# Side-Chain Replacements in an Antibody Fv Against a Bacteroidota HPt Domain-Containing Protein

The target is an HPt domain-containing protein from Bacteroidota, and the binder is an antibody Fv made of a VH and a VL chain, each numbered sequentially.

Target sequence: MDIKWNTSLLDLKNLIGISRGDPDQILKYLEQFQKLIPPRLAQLQQGLGKKDREMIRKIVHQMSPQLQFFGIEGIGTTITRLEFEYETLPMEELEDLVKHLIINLESALLEIVRIIRTYFK

Starting antibody: VH: EVQLQQSGAELVRPGSSVKISCKGSGYTDNGFFMNWVKQRPGQGLEWIGQIHLYYGITNYNGKFKGKATLTADKSSSTAYMQLSSLTSEDSAVYFCASSTFKRGGAMAFWGQGTSVTVSS VL: DIVLTQSPASLTVSLGQRATISCRASESVYSYGNNRLHWYQQKPGQPPKLLIYRASTLHSGIPARFSGSGSRTDFTLTINPVEADDVATYYCQQDGGHSRTFGGGTKLEIK

Every structure and every binding effect described here is a computed estimate, not a measurement, and would need experiments to confirm it.

## 1. VH Tyr54→Asp with VL Tyr32→Leu

The first mutant changes both chains. VH Tyr54, in CDR-H2, makes only marginal contact with target Lys4. VL Tyr32, in CDR-L1, does more: it lies against target Asp24, Gln25 and Lys28.

Engineered into the starting antibody, the paired replacements are predicted to loosen binding to the target, so the starting antibody remains the current lead. The model places neither new side chain reliably, which leaves no new contacts to compare. One possible reason is that leucine, being nonpolar, suits the polar and charged patch around Asp24, Gln25 and Lys28 poorly. The pair does not show how much each replacement contributes.

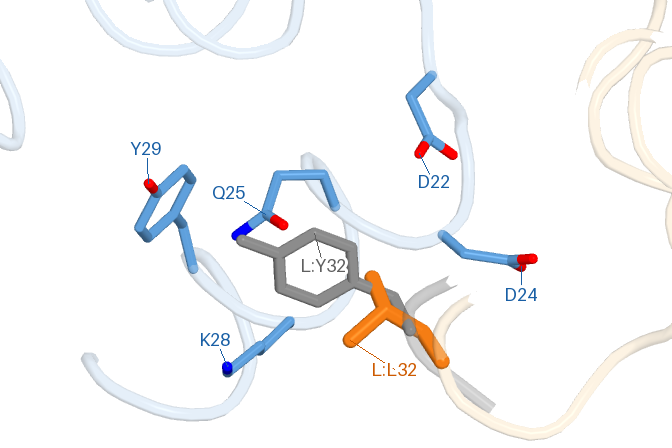
Close-up of VL Tyr32→Leu near target Asp24, Gln25 and Lys28, with the old side chain in gray, the new one in orange and the target's residues in blue. The close-ups each come from a single predicted structure, whose polar contacts are dashed; only those that persist from model to model count as bonds in the text.

## 2. VH Phe33→Trp with VH Ile57→Leu

Both replacements fall in VH. Phe33, in CDR-H1, packs against target Ile16 and Gly21. Ile57, in CDR-H2, covers target Lys13, Ile16 and Gly17.

When the two are modeled together, the complex with the target is predicted to be destabilized, and the current lead is kept. Neither new side chain settles into a trustworthy position. Tryptophan is larger than phenylalanine and may not fit the space beside Ile16 and Gly21, whereas Ile57→Leu is a mild change between two nonpolar side chains of equal size. That makes Trp33 the likelier suspect, though this mutant cannot prove it.

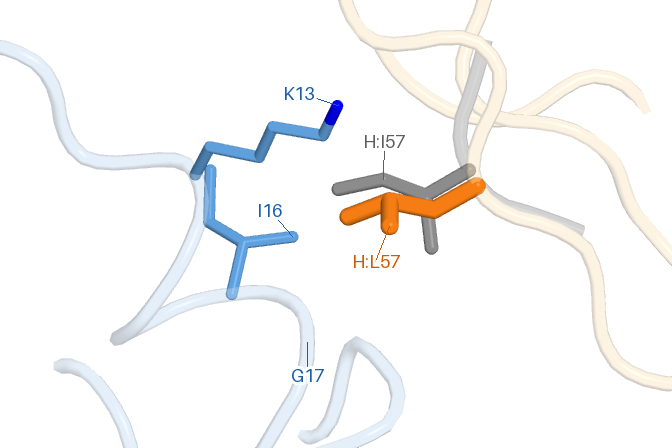
Close-up of VH Ile57→Leu near target Lys13, Ile16 and Gly17.

## 3. VH His52→Phe with VH Ile57→Leu

Ile57→Leu appears again, now beside a different partner. VH His52, in CDR-H2, packs on target Ile16, and Ile57 still covers Lys13, Ile16 and Gly17.

The likely effect of this pair is that binding gets much stronger, and the mutant becomes the current lead. Phe52 reaches target Trp5 as well as Ile16. Leu57 keeps Ile16 and Gly17 but gives up Lys13. Elsewhere, VH Asp29 gains a hydrogen bond to target Tyr119 and contact with Lys4, and VH Phe101 gains contact with Ile16, while VH Phe32 loses its contact with Tyr119. A plausible reason is that phenylalanine, more hydrophobic than histidine, is better matched to Trp5 and Ile16. The gain still belongs to the pair, since neither replacement is tested alone.

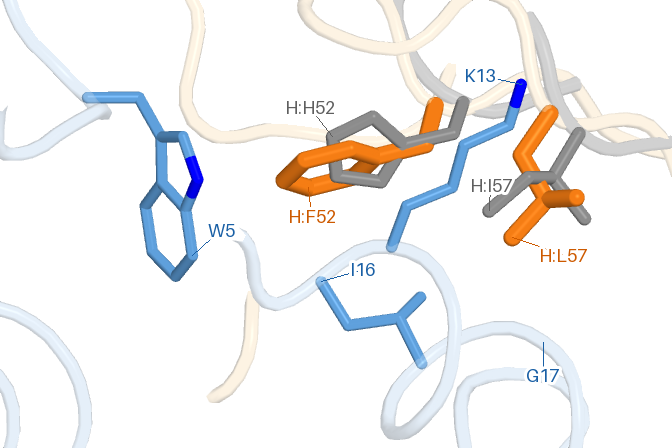
Close-up of VH His52→Phe and VH Ile57→Leu near target Trp5, Lys13, Ile16 and Gly17.

## 4. VH Phe33→Leu with VL Arg100→Asn

This mutant returns to VH Phe33, which packs on target Ile16 and Gly21, and also alters VL Arg100 in CDR-L3, which only grazes target Arg20 and Gly21.

If both replacements are introduced, the predicted verdict for binding is a severe impairment, and the current lead stays. The model offers no dependable position for Leu33 or Asn100. Leucine is smaller than phenylalanine and has no aromatic ring, so it may fill the space by Ile16 less well. With tryptophan also disfavored here in mutant 2, position 33 looks sensitive to size in both directions, although each test carries a second change.

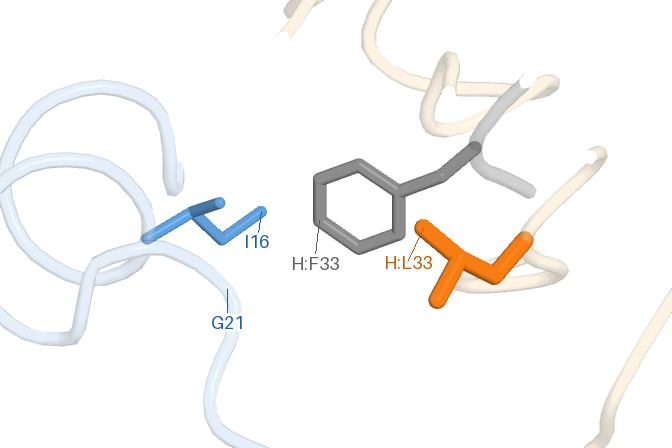
Close-up of VH Phe33→Leu near target Ile16 and Gly21.

## 5. VH Phe32→Tyr with VL Arg36→Lys

VH Phe32, in CDR-H1, has no lasting contact with the target in the current lead. VL Arg36, in CDR-L1, is busy: it forms salt bridges with target Asp22 and Asp24 and packs on Asp22 and Pro23.

If tested, this mutant should come out ahead of the current lead, so the prediction carries both replacements forward. Tyr32 still finds no lasting contact. Lys36 keeps both salt bridges and packs on Asp22 and Asp24. VH Leu57 regains Lys13, while VH Asp29 loses Lys4 and VL Ser31 loses a hydrogen bond to Asp22. Lysine's positive charge probably explains why the acidic pair is still satisfied. It does not explain why the mutant improves, and the contacts offer no clear answer.

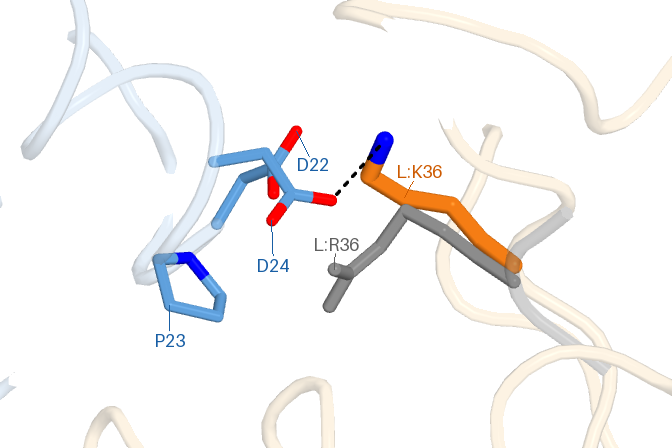
Close-up of VL Arg36→Lys near target Asp22, Pro23 and Asp24.

## 6. VH Phe52→Leu with VL Gly97→Gln

VH Phe52, carried in the current lead, packs on target Trp5 and Ile16. VL Gly97, in CDR-L3, has no lasting target contact.

Engineered into the current lead, this pair is predicted to loosen binding greatly, and it is set aside. Leu52 holds on to Ile16 but loses Trp5. Gln97 gains a hydrogen bond from its backbone to target Arg20, which evidently does not compensate in the model. Nearby, VH Phe33 and VH Phe101 both lose Ile16, and VH Tyr55 loses a hydrogen bond to Trp5. Leucine's smaller, non-aromatic side chain probably makes a poorer partner for Trp5.

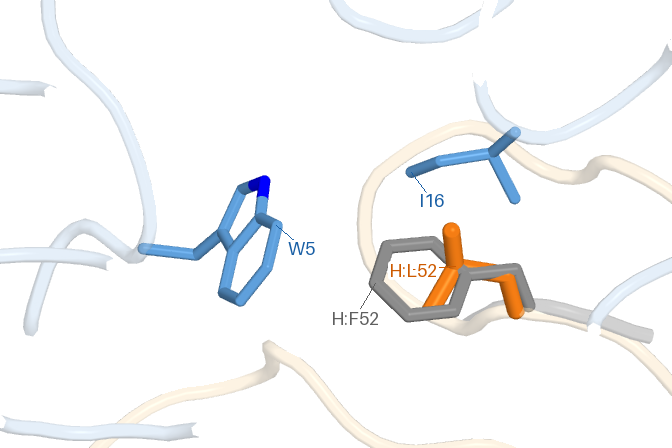
Close-up of VH Phe52→Leu near target Trp5 and Ile16.

## 7. VH Lys102→Trp with VL His98→Glu

VH Lys102, in CDR-H3, uses its side chain to hydrogen-bond to the backbone of target Thr118 and Lys121, and it packs on Tyr119. VL His98, in CDR-L3, packs on target Arg20 and hydrogen-bonds to it through its own backbone.

When this mutant is modeled, the complex is predicted to be destabilized, and the current lead holds. Trp102 packs on Tyr119 and Phe120 but hydrogen-bonds only to the backbone of Tyr119. Glu98 still packs on Arg20, without the backbone hydrogen bond. VH Asp29 regains contact with Lys4. The lost hydrogen bonds may cost more than the added aromatic packing returns.

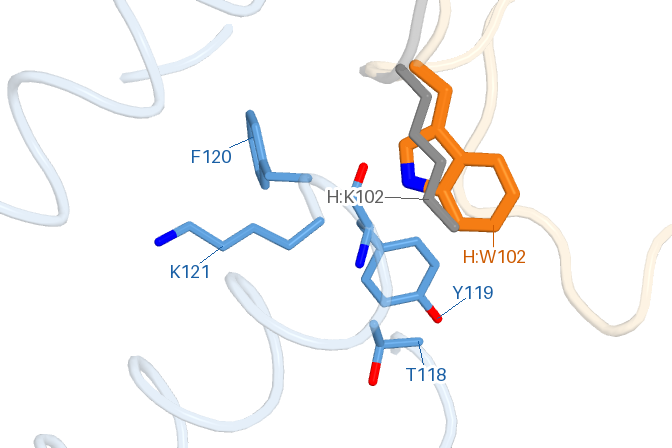
Close-up of VH Lys102→Trp near target Thr118, Tyr119, Phe120 and Lys121.

## 8. VH Asn59→Ser with VH Phe101→Arg

VH Asn59, in CDR-H2, packs on target Arg20. VH Phe101, in CDR-H3, touches six target residues: Trp5, Ile16, Pro23, Ile26, Tyr119 and Phe120.

The likely effect of this pair is that binding gets much weaker, so the current lead is unchanged. Neither Ser59 nor Arg101 is placed with confidence. Arginine brings a positive charge to a largely hydrophobic surface, which is a reasonable explanation, although Asn59→Ser may add to the loss.

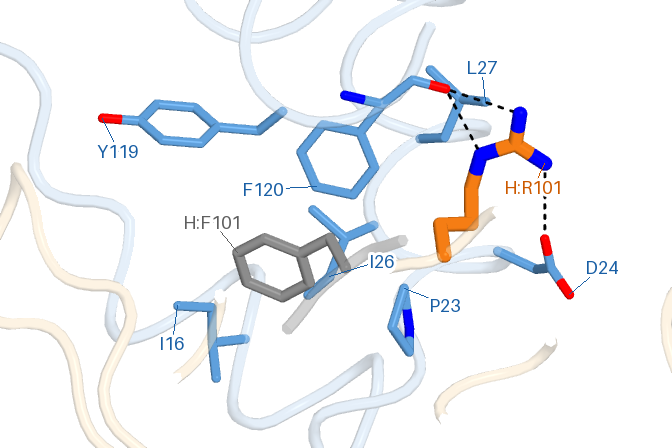
Close-up of VH Phe101→Arg near target Ile16, Pro23, Ile26, Tyr119 and Phe120.

## 9. VH Gly31→Ala with VH Leu57→Lys

VH Gly31, in CDR-H1, just grazes target Trp5 and Tyr119. VH Leu57 packs on target Lys13, Ile16 and Gly17.

If this pair is introduced, the predicted verdict for binding is improvement, and both replacements join the current lead. Ala31 now packs on Trp5 and Tyr119. Lys57 keeps Lys13 and Gly17 but drops Ile16, and VH Phe101 also loses Ile16. Alanine's extra methyl group probably adds a little nonpolar surface against the two aromatic residues. The benefit of Lys57, if any, is unclear, since it sits beside a lysine of like charge.

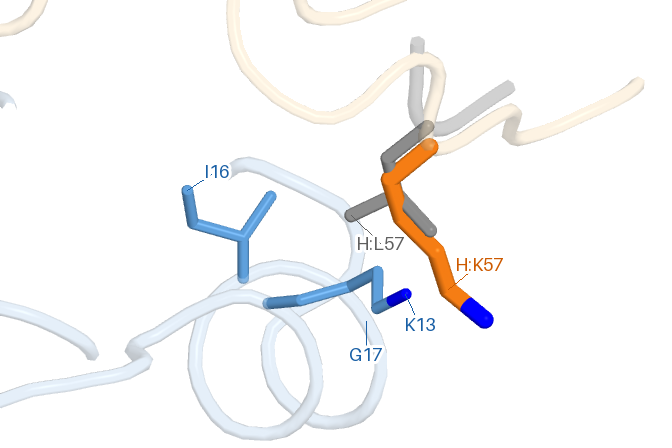
Close-up of VH Leu57→Lys near target Lys13, Ile16 and Gly17.

## 10. VL Tyr32→Phe with VL Arg100→Phe

VL Tyr32 packs on target Asp24, Gln25 and Lys28 and hydrogen-bonds to Gln25. VL Arg100 hydrogen-bonds through its side chain to the backbone of target Arg20.

If tested, this mutant should come out behind the current lead, which the prediction therefore retains. Phe32 keeps all three packing contacts but loses the hydrogen bond, and Phe100 hardly meets Arg20. VH Asn59 also loses a hydrogen bond to the Arg20 backbone, while VH Phe101 regains Ile16. The simplest inference is that phenylalanine's side chain cannot hydrogen-bond as tyrosine's or arginine's can.

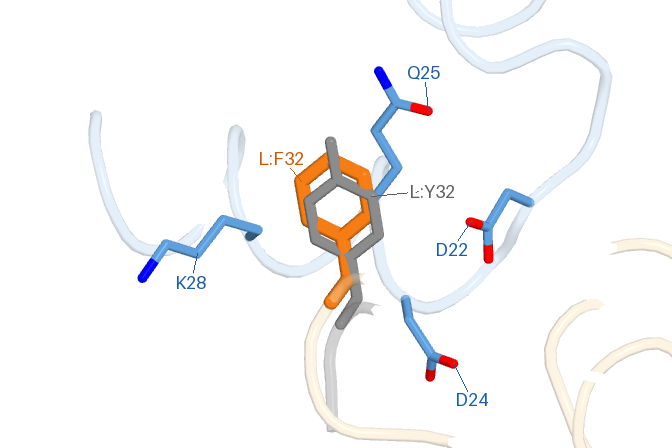
Close-up of VL Tyr32→Phe near target Asp24, Gln25 and Lys28.

## 11. VH Lys57→Val with VL Tyr32→Asn

VH Lys57 packs on target Lys13 and Gly17. VL Tyr32 again packs on Asp24, Gln25 and Lys28, with its hydrogen bond to Gln25.

Engineered into the current lead, this pair is predicted to preserve binding at about the same level, so the lead is not replaced. Val57 keeps only Lys13. Asn32 gives up Lys28 but retains Asp24, Gln25 and the hydrogen bond, and VL Arg100 gains a hydrogen bond to the backbone of Gly21. Asparagine, smaller but polar, may manage here because it can still hydrogen-bond to Gln25.

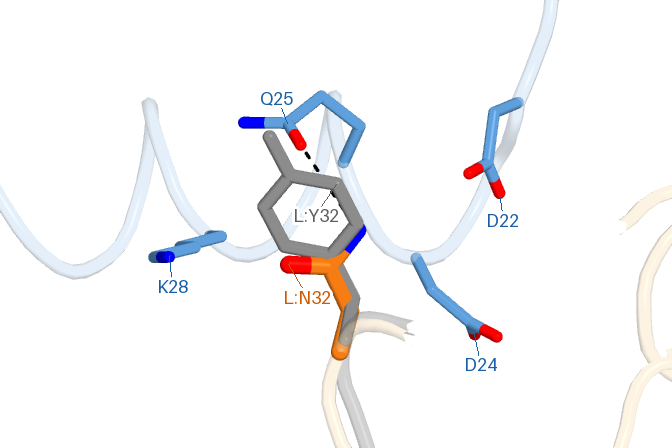
Close-up of VL Tyr32→Asn near target Asp24, Gln25 and Lys28.

## 12. VH Phe101→Leu with VL Arg100→Leu

VH Phe101 packs on target Trp5, Pro23, Ile26, Tyr119 and Phe120. VL Arg100 hydrogen-bonds to the backbone of Arg20.

When this mutant is modeled, the complex is predicted to be strongly destabilized, and the current lead stays. Leu101 loses only Ile26, but Leu100 has no lasting contact at all. Other contacts fade too: VH Lys57 with Gly17, VH Asn59 with Arg20, and VL Lys36 packing on Asp22. VL Asp95 ends up near Asp22, which has the same charge, and VH Lys102 gains Phe120. Leucine's lack of an aromatic ring at 101 may matter, but the loss cannot be divided between the two replacements.

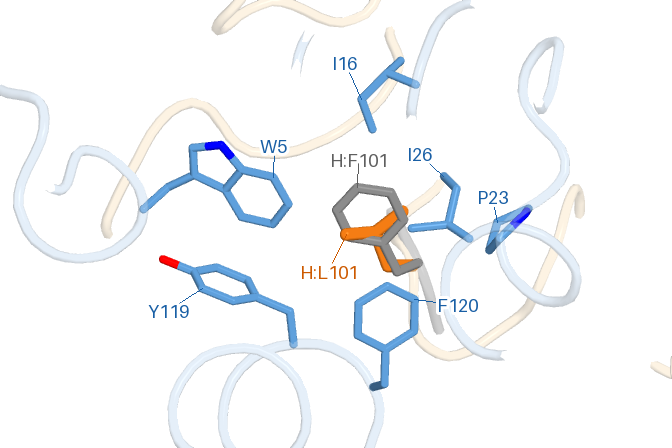
Close-up of VH Phe101→Leu near target Trp5, Pro23, Ile26, Tyr119 and Phe120.

## 13. VH Phe52→Trp with VL Lys36→Arg

VH Phe52 packs on target Trp5 and Ile16. VL Lys36 packs on Asp22 and Asp24 and forms salt bridges with both.

The likely effect of this pair is that binding gets much weaker, and the current lead remains. Neither Trp52 nor Arg36 has a reliable modeled position. Arginine keeps the positive charge, so tryptophan's greater bulk is the more natural suspect, but the pairing leaves this open.

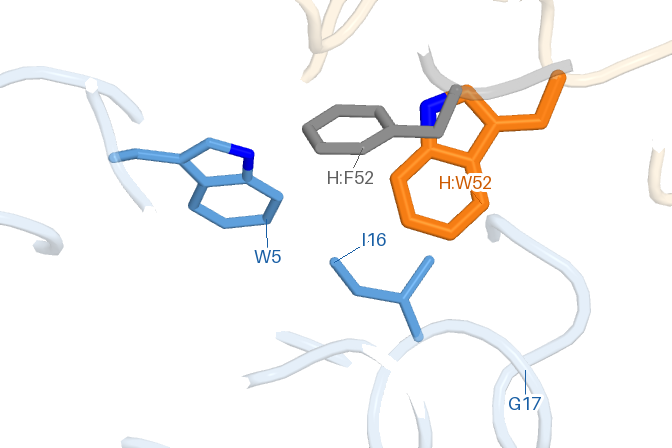
Close-up of VH Phe52→Trp near target Trp5 and Ile16.

## 14. VH Thr28→Arg with VL Arg100→Tyr

VH Thr28, in CDR-H1, has slight contact with target Asp2. VL Arg100 hydrogen-bonds to the backbone of Arg20.

If this pair is introduced, the predicted verdict for binding is impairment, and the current lead is kept. Arg28 only brushes Ile3 and Lys4, and Tyr100 only brushes Arg20 and Gly21. Losing Arg100's hydrogen bond is a likely contributor.

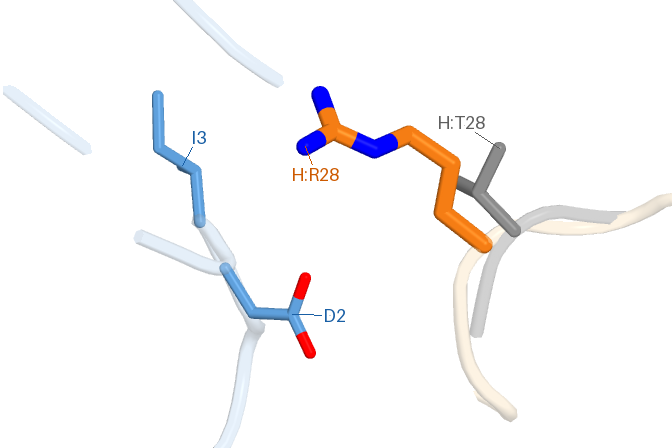
Close-up of VH Thr28→Arg near target Asp2 and Ile3.

## The final lead

The best design is the lead from mutant 9, predicted to bind far better than the starting antibody. It carries VH Gly31→Ala, Phe32→Tyr, His52→Phe and Ile57→Lys (by way of leucine), plus VL Arg36→Lys.

Final antibody: VH: EVQLQQSGAELVRPGSSVKISCKGSGYTDNAYFMNWVKQRPGQGLEWIGQIFLYYGKTNYNGKFKGKATLTADKSSSTAYMQLSSLTSEDSAVYFCASSTFKRGGAMAFWGQGTSVTVSS VL: DIVLTQSPASLTVSLGQRATISCRASESVYSYGNNKLHWYQQKPGQPPKLLIYRASTLHSGIPARFSGSGSRTDFTLTINPVEADDVATYYCQQDGGHSRTFGGGTKLEIK

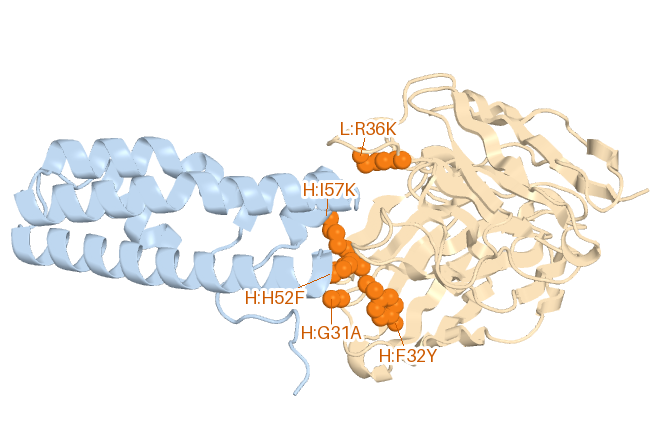
The whole final complex, with the target in pale blue, the binder in pale orange and the side chains that differ from the start as orange spheres.

## What this target wants from a binder

The predictions favor phenylalanine at three VH positions facing the target's hydrophobic surface. Phe52 meets Trp5 and Ile16, Phe33 meets Ile16 and Gly21, and Phe101 meets Trp5, Pro23, Ile26, Tyr119 and Phe120. Leucine appears only in much weaker predicted mutants at all three, as does arginine at 101. Tryptophan fares no better at 33 or 52. Each of these tests includes a second replacement, so the pattern is suggestive, not proven.

Beside this surface, the predictions favor a small nonpolar residue at VH 31, and a lysine at VH 102 that can hydrogen-bond to the target's backbone. VH 57 is more forgiving: isoleucine, leucine, lysine and valine all appear in designs that hold up.

The target's acidic edge, Asp22 and Asp24, calls for positive charge at VL 36, which lysine supplies in the final lead. Next to it, VL 32 seems to want a side chain that can hydrogen-bond to Gln25, as tyrosine and asparagine do. Around Arg20, the predictions favor keeping VL Arg100, since asparagine, phenylalanine, leucine and tyrosine all appear there in weaker predicted mutants, again never alone.

What to avoid, on this evidence, is charge against the hydrophobic surface, side chains larger or smaller than phenylalanine at VH 33 and 52, and nonpolar replacements where VL Tyr32 and Arg100 make hydrogen bonds.